Scientist: The target is a DUF4783 domain-containing protein from Rhodanobacteraceae, possibly just one domain of it: MHRMIAITMLFALLALPAFAQQDAEQQKIAYLIDSVATLQGATFIRNGTEYDAKHAADHMRLKLRFAGSRVKTAEDFITYCGTGSSISGIKYTIRFRDGRVVDSATFLLGKLAEYEIGHEDHALIPPVH

The starting binder is a nanobody: QVQLVESGGGLVRPGGSLRLSCAASGSTSNIILMGWYRQAPGKQRELVARITSIGTIKYADSVKGRFTISRDNAKNAVYLQMNSLKPEDTAVYYCNAIRAGRPLRRYWGQGTQVTVSS

Predicted complex (target, then binder):
Amino acid sequence: MHRMIAITMLFALLALPAFAQQDAEQQKIAYLIDSVATLQGATFIRNGTEYDAKHAADHMRLKLRFAGSRVKTAEDFITYCGTGSSISGIKYTIRFRDGRVVDSATFLLGKLAEYEIGHEDHALIPPVH
Amino acid sequence: QVQLVESGGGLVRPGGSLRLSCAASGSTSNIILMGWYRQAPGKQRELVARITSIGTIKYADSVKGRFTISRDNAKNAVYLQMNSLKPEDTAVYYCNAIRAGRPLRRYWGQGTQVTVSS
Repeated sequence: MHRMIAITMLFALLALPAFAQQDAEQQKIAYLIDSVATLQGATFIRNGTEYDAKHAADHMRLKLRFAGSRVKTAEDFITYCGTGSSISGIKYTIRFRDGRVVDSATFLLGKLAEYEIGHEDHALIPPVH
Repeated sequence: QVQLVESGGGLVRPGGSLRLSCAASGSTSNIILMGWYRQAPGKQRELVARITSIGTIKYADSVKGRFTISRDNAKNAVYLQMNSLKPEDTAVYYCNAIRAGRPLRRYWGQGTQVTVSS
């Protein structure tokens, strides 16, 4: 009886990290898409054509569906869905209200960094020497 | 891979100003976020300000209107202009950077002391 309980608990412990990692990556991807969908005053440029934030987010959702199992992490999402056209090779760009034009991948990486900092800062203190 | 060096700390009277600088060296391609944290004796480290490579900024509420963060992407440097300094701003200030990669990597400086005292 004690050995069966211990084996069961070990099985549960081995499974939890994989589920938590997969959930965490899906939450990051949802945050990235929402960051695009809610970006005000920005114009999204794909293959020379301009799109608003809602259409850009919808396009990223569509690319995510087609990428399937290739997207396991938020970084995969940025690579396969947020960087550029695989057909034309042209990078996606964003023009902000102030006229700056930046790569979509650079914007998304910045958002990912902000997300991870917000979660890490509550849990970790840097080493003091 | 990335080394961060802070400068500009020191002793200043209340109401004074200081400007902190942080330069990144080493593998500095794709540094997508830089920022400043501070830690006072007996307190937890807290965010002061951060700026992304595209210029998106966040400040802690306690420093809004007094502190200004800026960034020189070409030099991989970040600056913190601290005006209207108060004794509660006394802390060690740490530079922080995030470099893109698989995974994202976070780097810290060794810190610079800021003391606001009569």

Where do they meet?

Colleague: Mainly along the target helix from Thr106 to Glu120, which mixes nonpolar side chains with glutamates. Beside it lie the target's Phe96 and Val102, on strands, and its acidic Glu75 and Asp76. Numbering runs sequentially along each chain, not by an antibody scheme. All structures and binding effects here are computed, not measured, and may be mistaken.

Scientist: What does T52Y/R106V do to the nanobody?

Colleague: Thr52 in CDR2 rests against target Glu114, while Arg106 in CDR3 contacts target Ile117 and forms salt bridges with Glu120 and Asp121. Predicted binding is greatly reduced. No reliable binding arrangement emerges; lost charge pairing or the bulky tyrosine could be responsible.

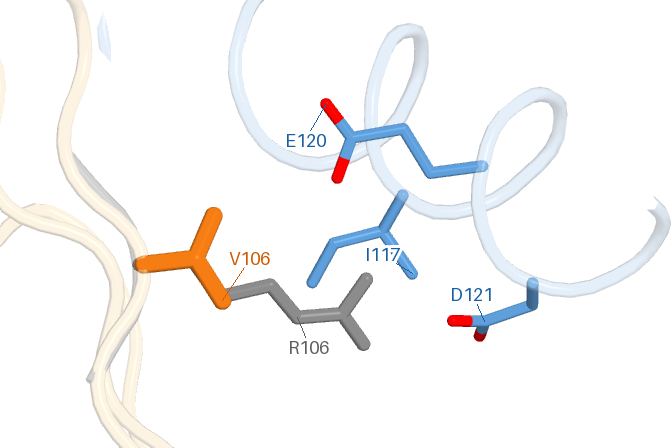
R106V is overlaid on the earlier pose, with the old side chain gray, the new one orange, and target Ile117, Glu120 and Asp121 blue. Throughout, dashed lines are the polar contacts of just the one model drawn; some don't hold up in repeat predictions, and the text doesn't count them.

Scientist: And A100E/P103N, both in CDR3?

Colleague: Ala100 sits against target Leu109, and Pro103 grazes target Glu75. This design comes out far behind the start in the prediction. Its placement is uncertain, but a charge beside leucine may be costly, and removing proline may loosen the loop.

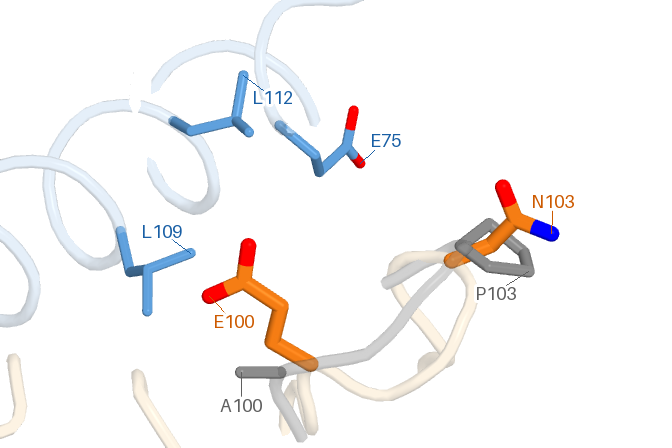
A100E/P103N is overlaid on the earlier pose near target Glu75, Leu109 and Leu112.

Scientist: How does S53F/L104I fare?

Colleague: Ser53 in CDR2 just reaches target Thr106, and Leu104 in CDR3 lies on target Leu112 and Ala113. Predicted affinity falls sharply. Without a dependable pose, I can only suggest that the added ring or isoleucine's different branching fits poorly.

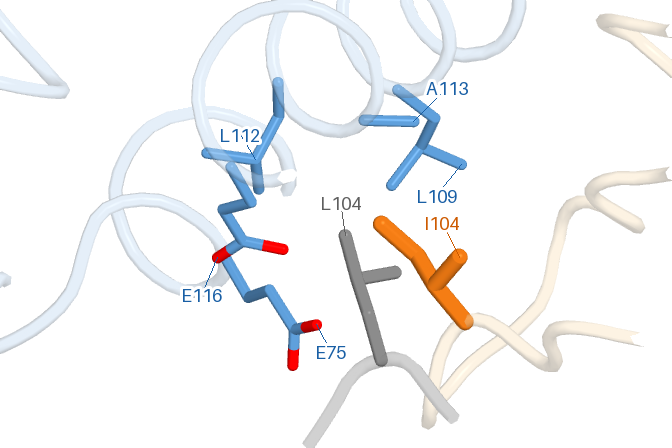
L104I is shown with target Leu109, Leu112 and Ala113.

Scientist: What about L33I alone?

Colleague: Leu33 in CDR1 nestles against target Ala113, Glu114 and Ile117. The mutation is predicted to weaken binding, and the new contacts are unclear. Isoleucine is just as large but branches nearer the backbone, so shape probably matters here.

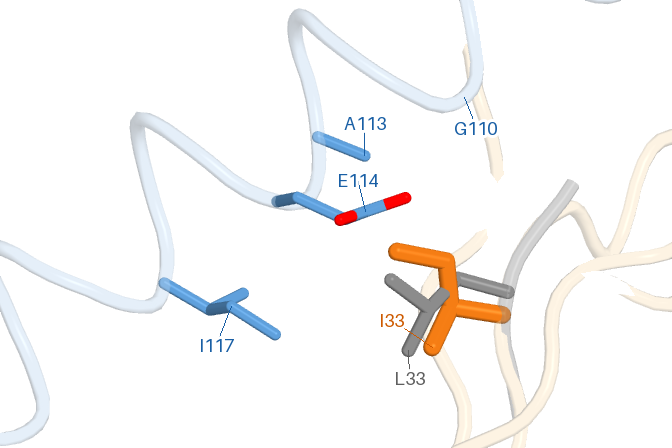
L33I faces target Ala113, Glu114 and Ile117.

Scientist: What happens with T56N?

Colleague: Thr56 in CDR2 only brushes target Glu114. Predicted binding is improved, making this the best design so far and the base for further mutations. Asn56 lightly touches target Arg100 and Glu114, too little contact to explain the gain.

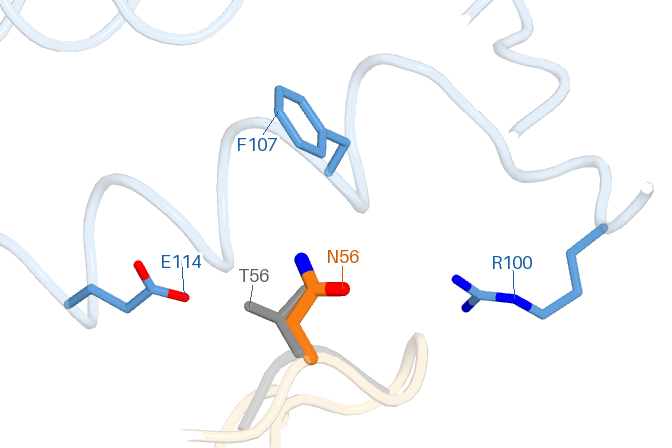
T56N appears with target Arg100, Phe107 and Glu114.

Scientist: Suppose it also carries P103S/L104V?

Colleague: Pro103 skims target Glu75, while Leu104 covers target Leu112 and Ala113. Predicted affinity falls steeply, with no convincing pose. Valine may be too short to reach the helix, though the serine could contribute.

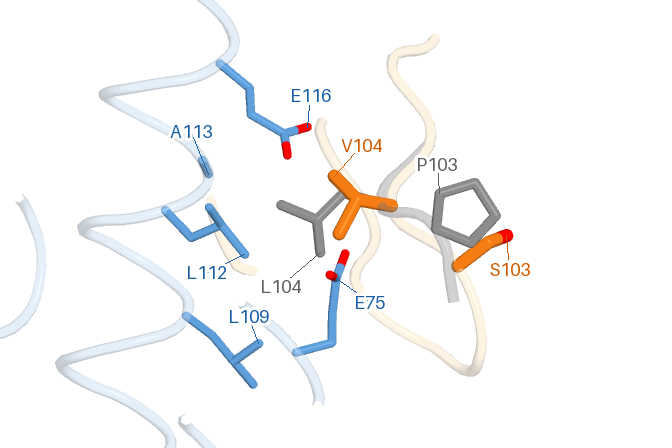
P103S/L104V is overlaid on the earlier pose near target Glu75, Leu112 and Ala113.

Scientist: How about R50Q/R102S?

Colleague: Arg50 in CDR2 forms a salt bridge with target Glu114. Arg102 in CDR3 forms one with target Asp76 and hydrogen-bonds to Thr79 and the Glu75 backbone. The design comes out behind in the prediction. Gln50 hardly reaches target Glu114 and Ile117, and Ser102 has only a backbone hydrogen bond with target Glu75. Framework Tyr37 also loses target Asp121. Giving up both salt bridges is a plausible cause.

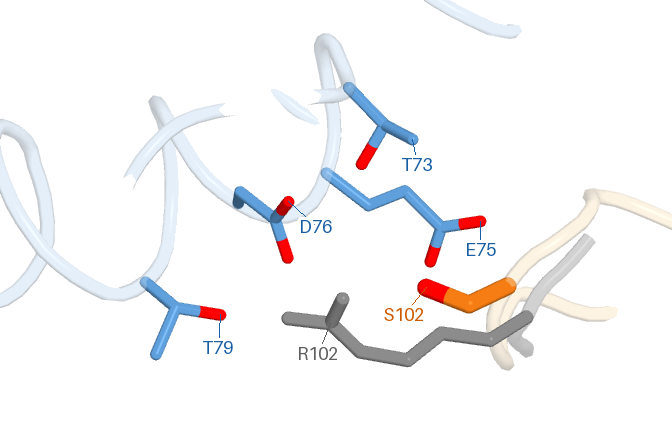
R102S is shown beside target Glu75, Asp76 and Thr79.

Scientist: What does L33F do?

Colleague: It replaces the leucine lying on target Ala113, Glu114 and Ile117, and is predicted to weaken binding greatly. The complex is poorly defined, perhaps because a rigid ring cannot fit leucine's space.

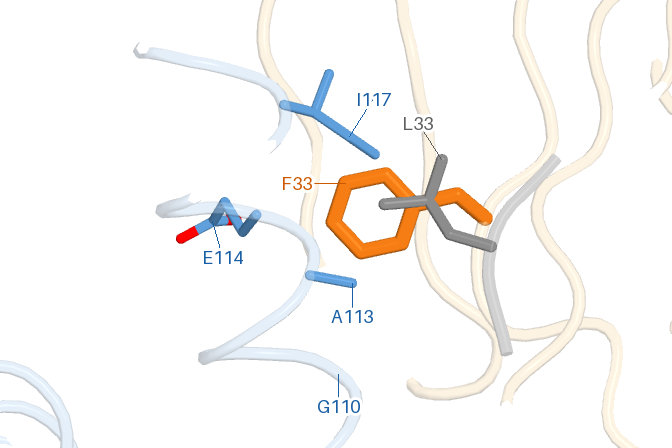
L33F appears with target Ala113, Glu114 and Ile117.

Scientist: And I54T/R106E?

Colleague: Ile54 in CDR2 presses against target Phe96, Val102 and Phe107, with a backbone hydrogen bond to Arg100. Arg106 pairs with target Glu120 and Asp121. Predicted binding is severely reduced, leaving no trustworthy pose. Threonine may cover the nonpolar patch poorly, and glutamate may repel the acids, but their effects cannot be separated.

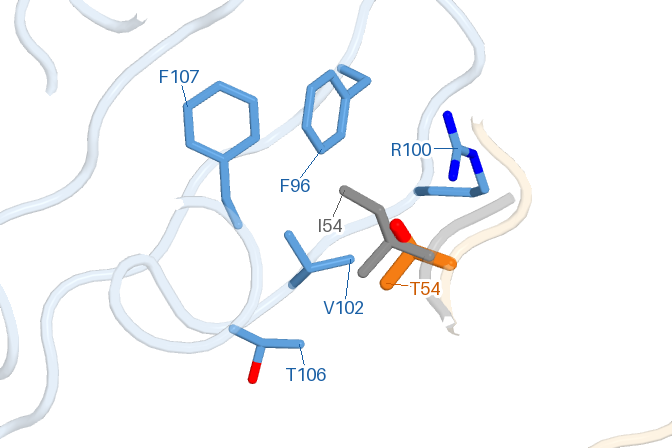
I54T is overlaid on the earlier pose near target Phe96, Val102 and Phe107.

Scientist: What comes of N56S/R102V?

Colleague: Asn56 grazes target Arg100 and Glu114, while Arg102 engages target Glu75, Asp76 and Thr79. The prediction puts this far behind the best design so far. Its contacts are unresolved. Valine cannot pair with an acid, although losing asparagine may also matter.

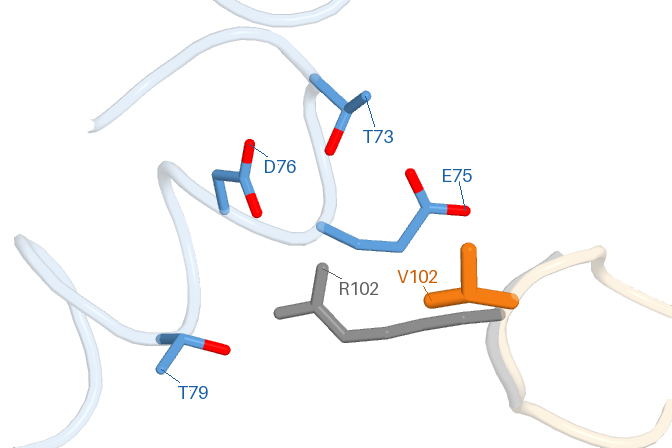
R102V is overlaid on the earlier pose near target Glu75, Asp76 and Thr79.

Scientist: What about L104Y by itself?

Colleague: Leu104 rests on target Leu112 and Ala113. With tyrosine, predicted affinity falls a long way, and the nanobody cannot be placed reliably. The larger ring and its hydroxyl probably suit this nonpolar spot poorly.

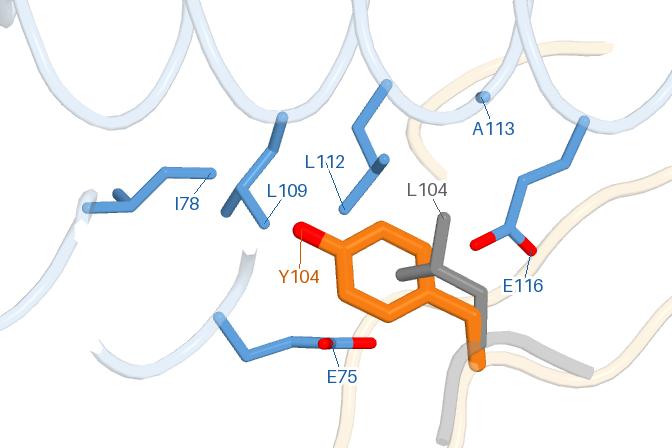
L104Y is overlaid on the earlier pose near target Leu109, Leu112 and Ala113.

Scientist: And P103S by itself?

Colleague: Pro103 has only glancing contact with target Glu75. Predicted binding is essentially unchanged, so proline stays. Ser103 touches that glutamate just as lightly, though neighbouring Arg102 loses its bonds to target Asp76 and Thr79. This points to valine as the main problem in P103S/L104V.

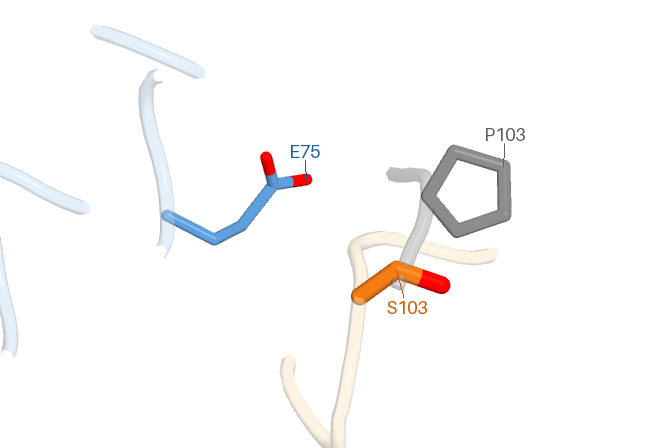
P103S is shown beside target Glu75.

Scientist: How does G55Y/L104H do?

Colleague: Gly55 in CDR2 has no lasting target contact, while Leu104 meets target Leu112 and Ala113. Together the mutations are predicted to weaken binding markedly, and no clear pose emerges. Histidine may be too polar, or the CDR2 loop may need glycine's flexibility.

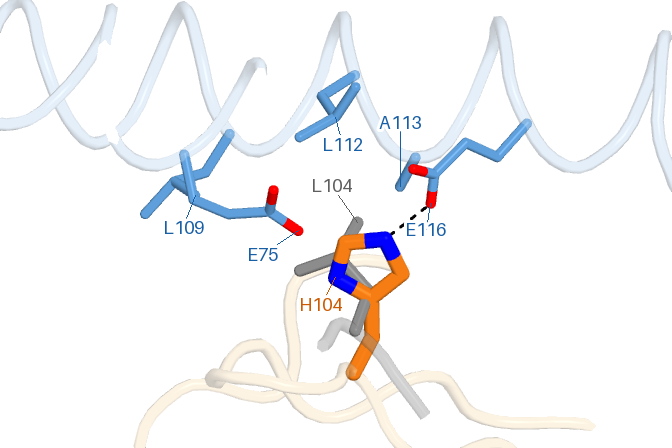
L104H appears with target Leu109, Leu112 and Ala113.

Scientist: What happens with R50Y/R102K?

Colleague: Arg50 pairs with target Glu114, and Arg102 with target Asp76, also contacting Glu75 and Thr79. Predicted affinity rises sharply, and this becomes the best design so far, retaining T56N. Tyr50 hydrogen-bonds to target Glu114 and lies against it and Ile117. Lys102 keeps the salt bridge to target Asp76 and contact with Glu75, although framework Tyr37 loses target Asp121. Tyrosine's ring and hydroxyl seem suited to the mixed helix surface, but neither mutation can take sole credit.

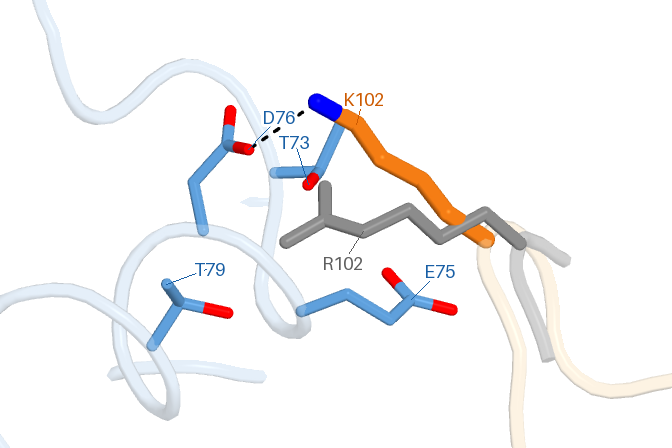
R102K is shown with target Glu75, Asp76 and Thr79.

Scientist: From there, what does Y50R/K102L do?

Colleague: It removes the tyrosine on target Glu114 and Ile117 and the lysine on target Glu75 and Asp76. Predicted binding is greatly reduced, with the arrangement in doubt. Losing the ring's packing and putting leucine beside acids could both hurt.

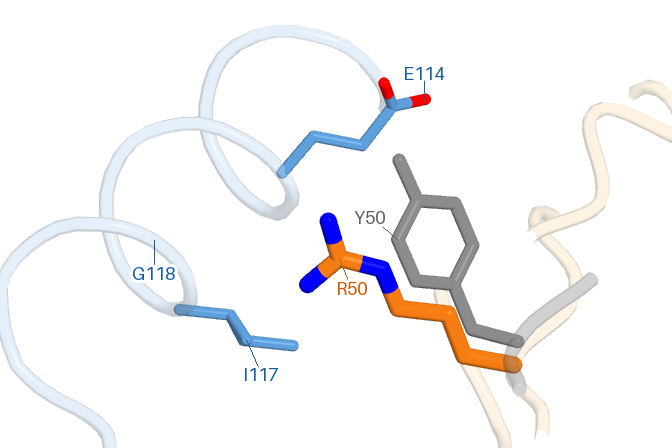
Y50R faces target Glu114, Ile117 and Gly118.

Scientist: How does P103S behave in the current background?

Colleague: Pro103 still only brushes target Glu75. The design comes out about level in the prediction and is not carried forward. Serine keeps that faint contact while Lys102 loses its salt bridge to target Asp76, suggesting that this particular bond is dispensable.

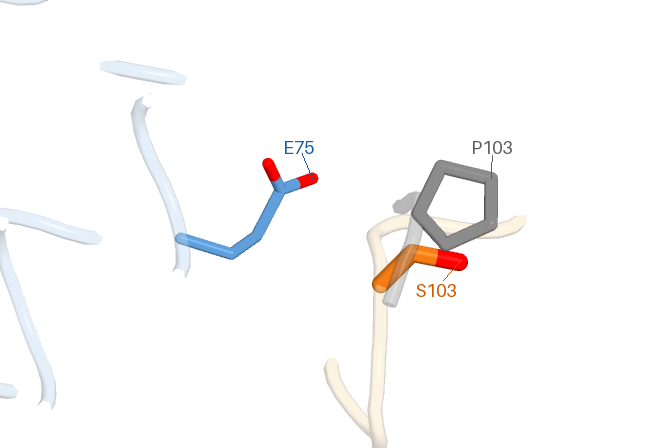
P103S appears next to target Glu75.

Scientist: And T52K/P103H?

Colleague: Thr52 leans on target Glu114, and Pro103 skims target Glu75. Predicted affinity barely moves, so neither mutation is kept. Lys52 gains a salt bridge to target Glu114 and contact with Gly110, while His103 remains peripheral. However, binder Ile32 and Leu33 lose target Ala113, and binder Ile54 loses target Phe107. Lost packing may cancel the new charge pair.

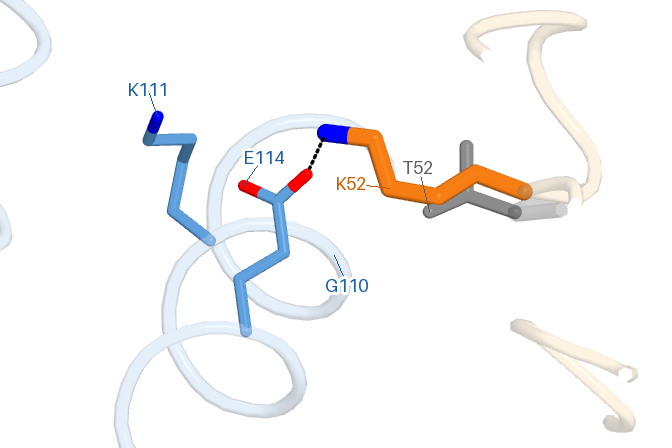
T52K is shown with target Gly110, Lys111 and Glu114.

Scientist: What about Y50K/K102R?

Colleague: Tyr50 contacts target Glu114 and Ile117, and Lys102 contacts target Glu75 and Asp76. This design comes out far behind in the prediction, without a credible pose. Earlier designs accommodate Arg102, so I suspect the replacement of tyrosine with lysine, though that mutation is not isolated.

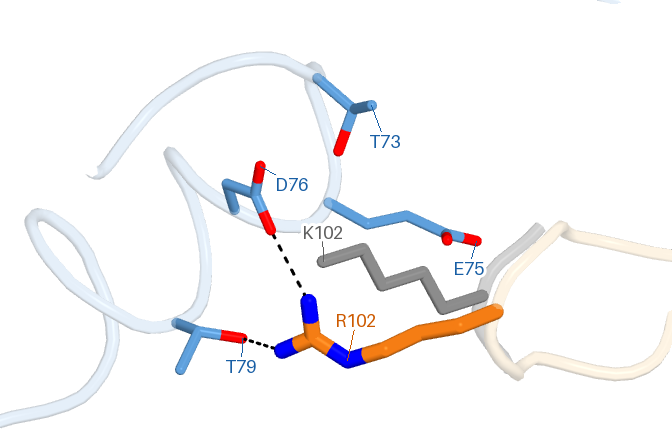
K102R appears with target Glu75, Asp76 and Thr79.

Scientist: Which design is best overall?

Colleague: The one with R50Y/T56N/R102K, which has a confidently modelled interface and comes out far ahead of the start in the prediction: QVQLVESGGGLVRPGGSLRLSCAASGSTSNIILMGWYRQAPGKQRELVAYITSIGNIKYADSVKGRFTISRDNAKNAVYLQMNSLKPEDTAVYYCNAIRAGKPLRRYWGQGTQVTVSS

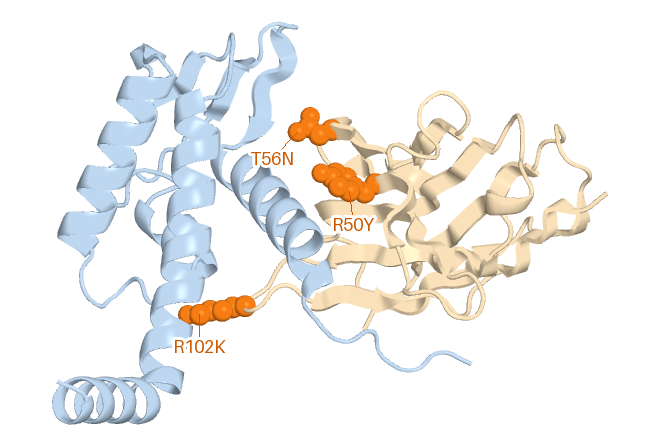
The whole final complex shows the target in pale blue, the binder in pale orange and the R50Y/T56N/R102K side chains as orange spheres.

Scientist: So what does this target want from a binder?

Colleague: The predictions favor closely fitted nonpolar side chains, flanked by positive charges. Binder Ile32, Leu33, Ile98, Ala100 and Leu104 cover the target helix around Leu109, Ala113 and Ile117, while binder Ile54 covers target Val102 and Phe107. Binder Arg106 meets target Glu120. Tyrosine at binder position 50, spanning target Glu114 and Ile117, is favored together with lysine at 102, facing target Glu75 and Asp76. Asparagine is favored at 56 for unclear reasons, and 103 tolerates serine.

They argue against reshaping the binder's leucines at 33 and 104, even conservatively. Acids at 100 or 106 and uncharged residues at 102 or 106 also look unfavorable, though that evidence comes only from paired mutations. An extra salt bridge seems to offer little predicted gain when nonpolar packing is lost along with it.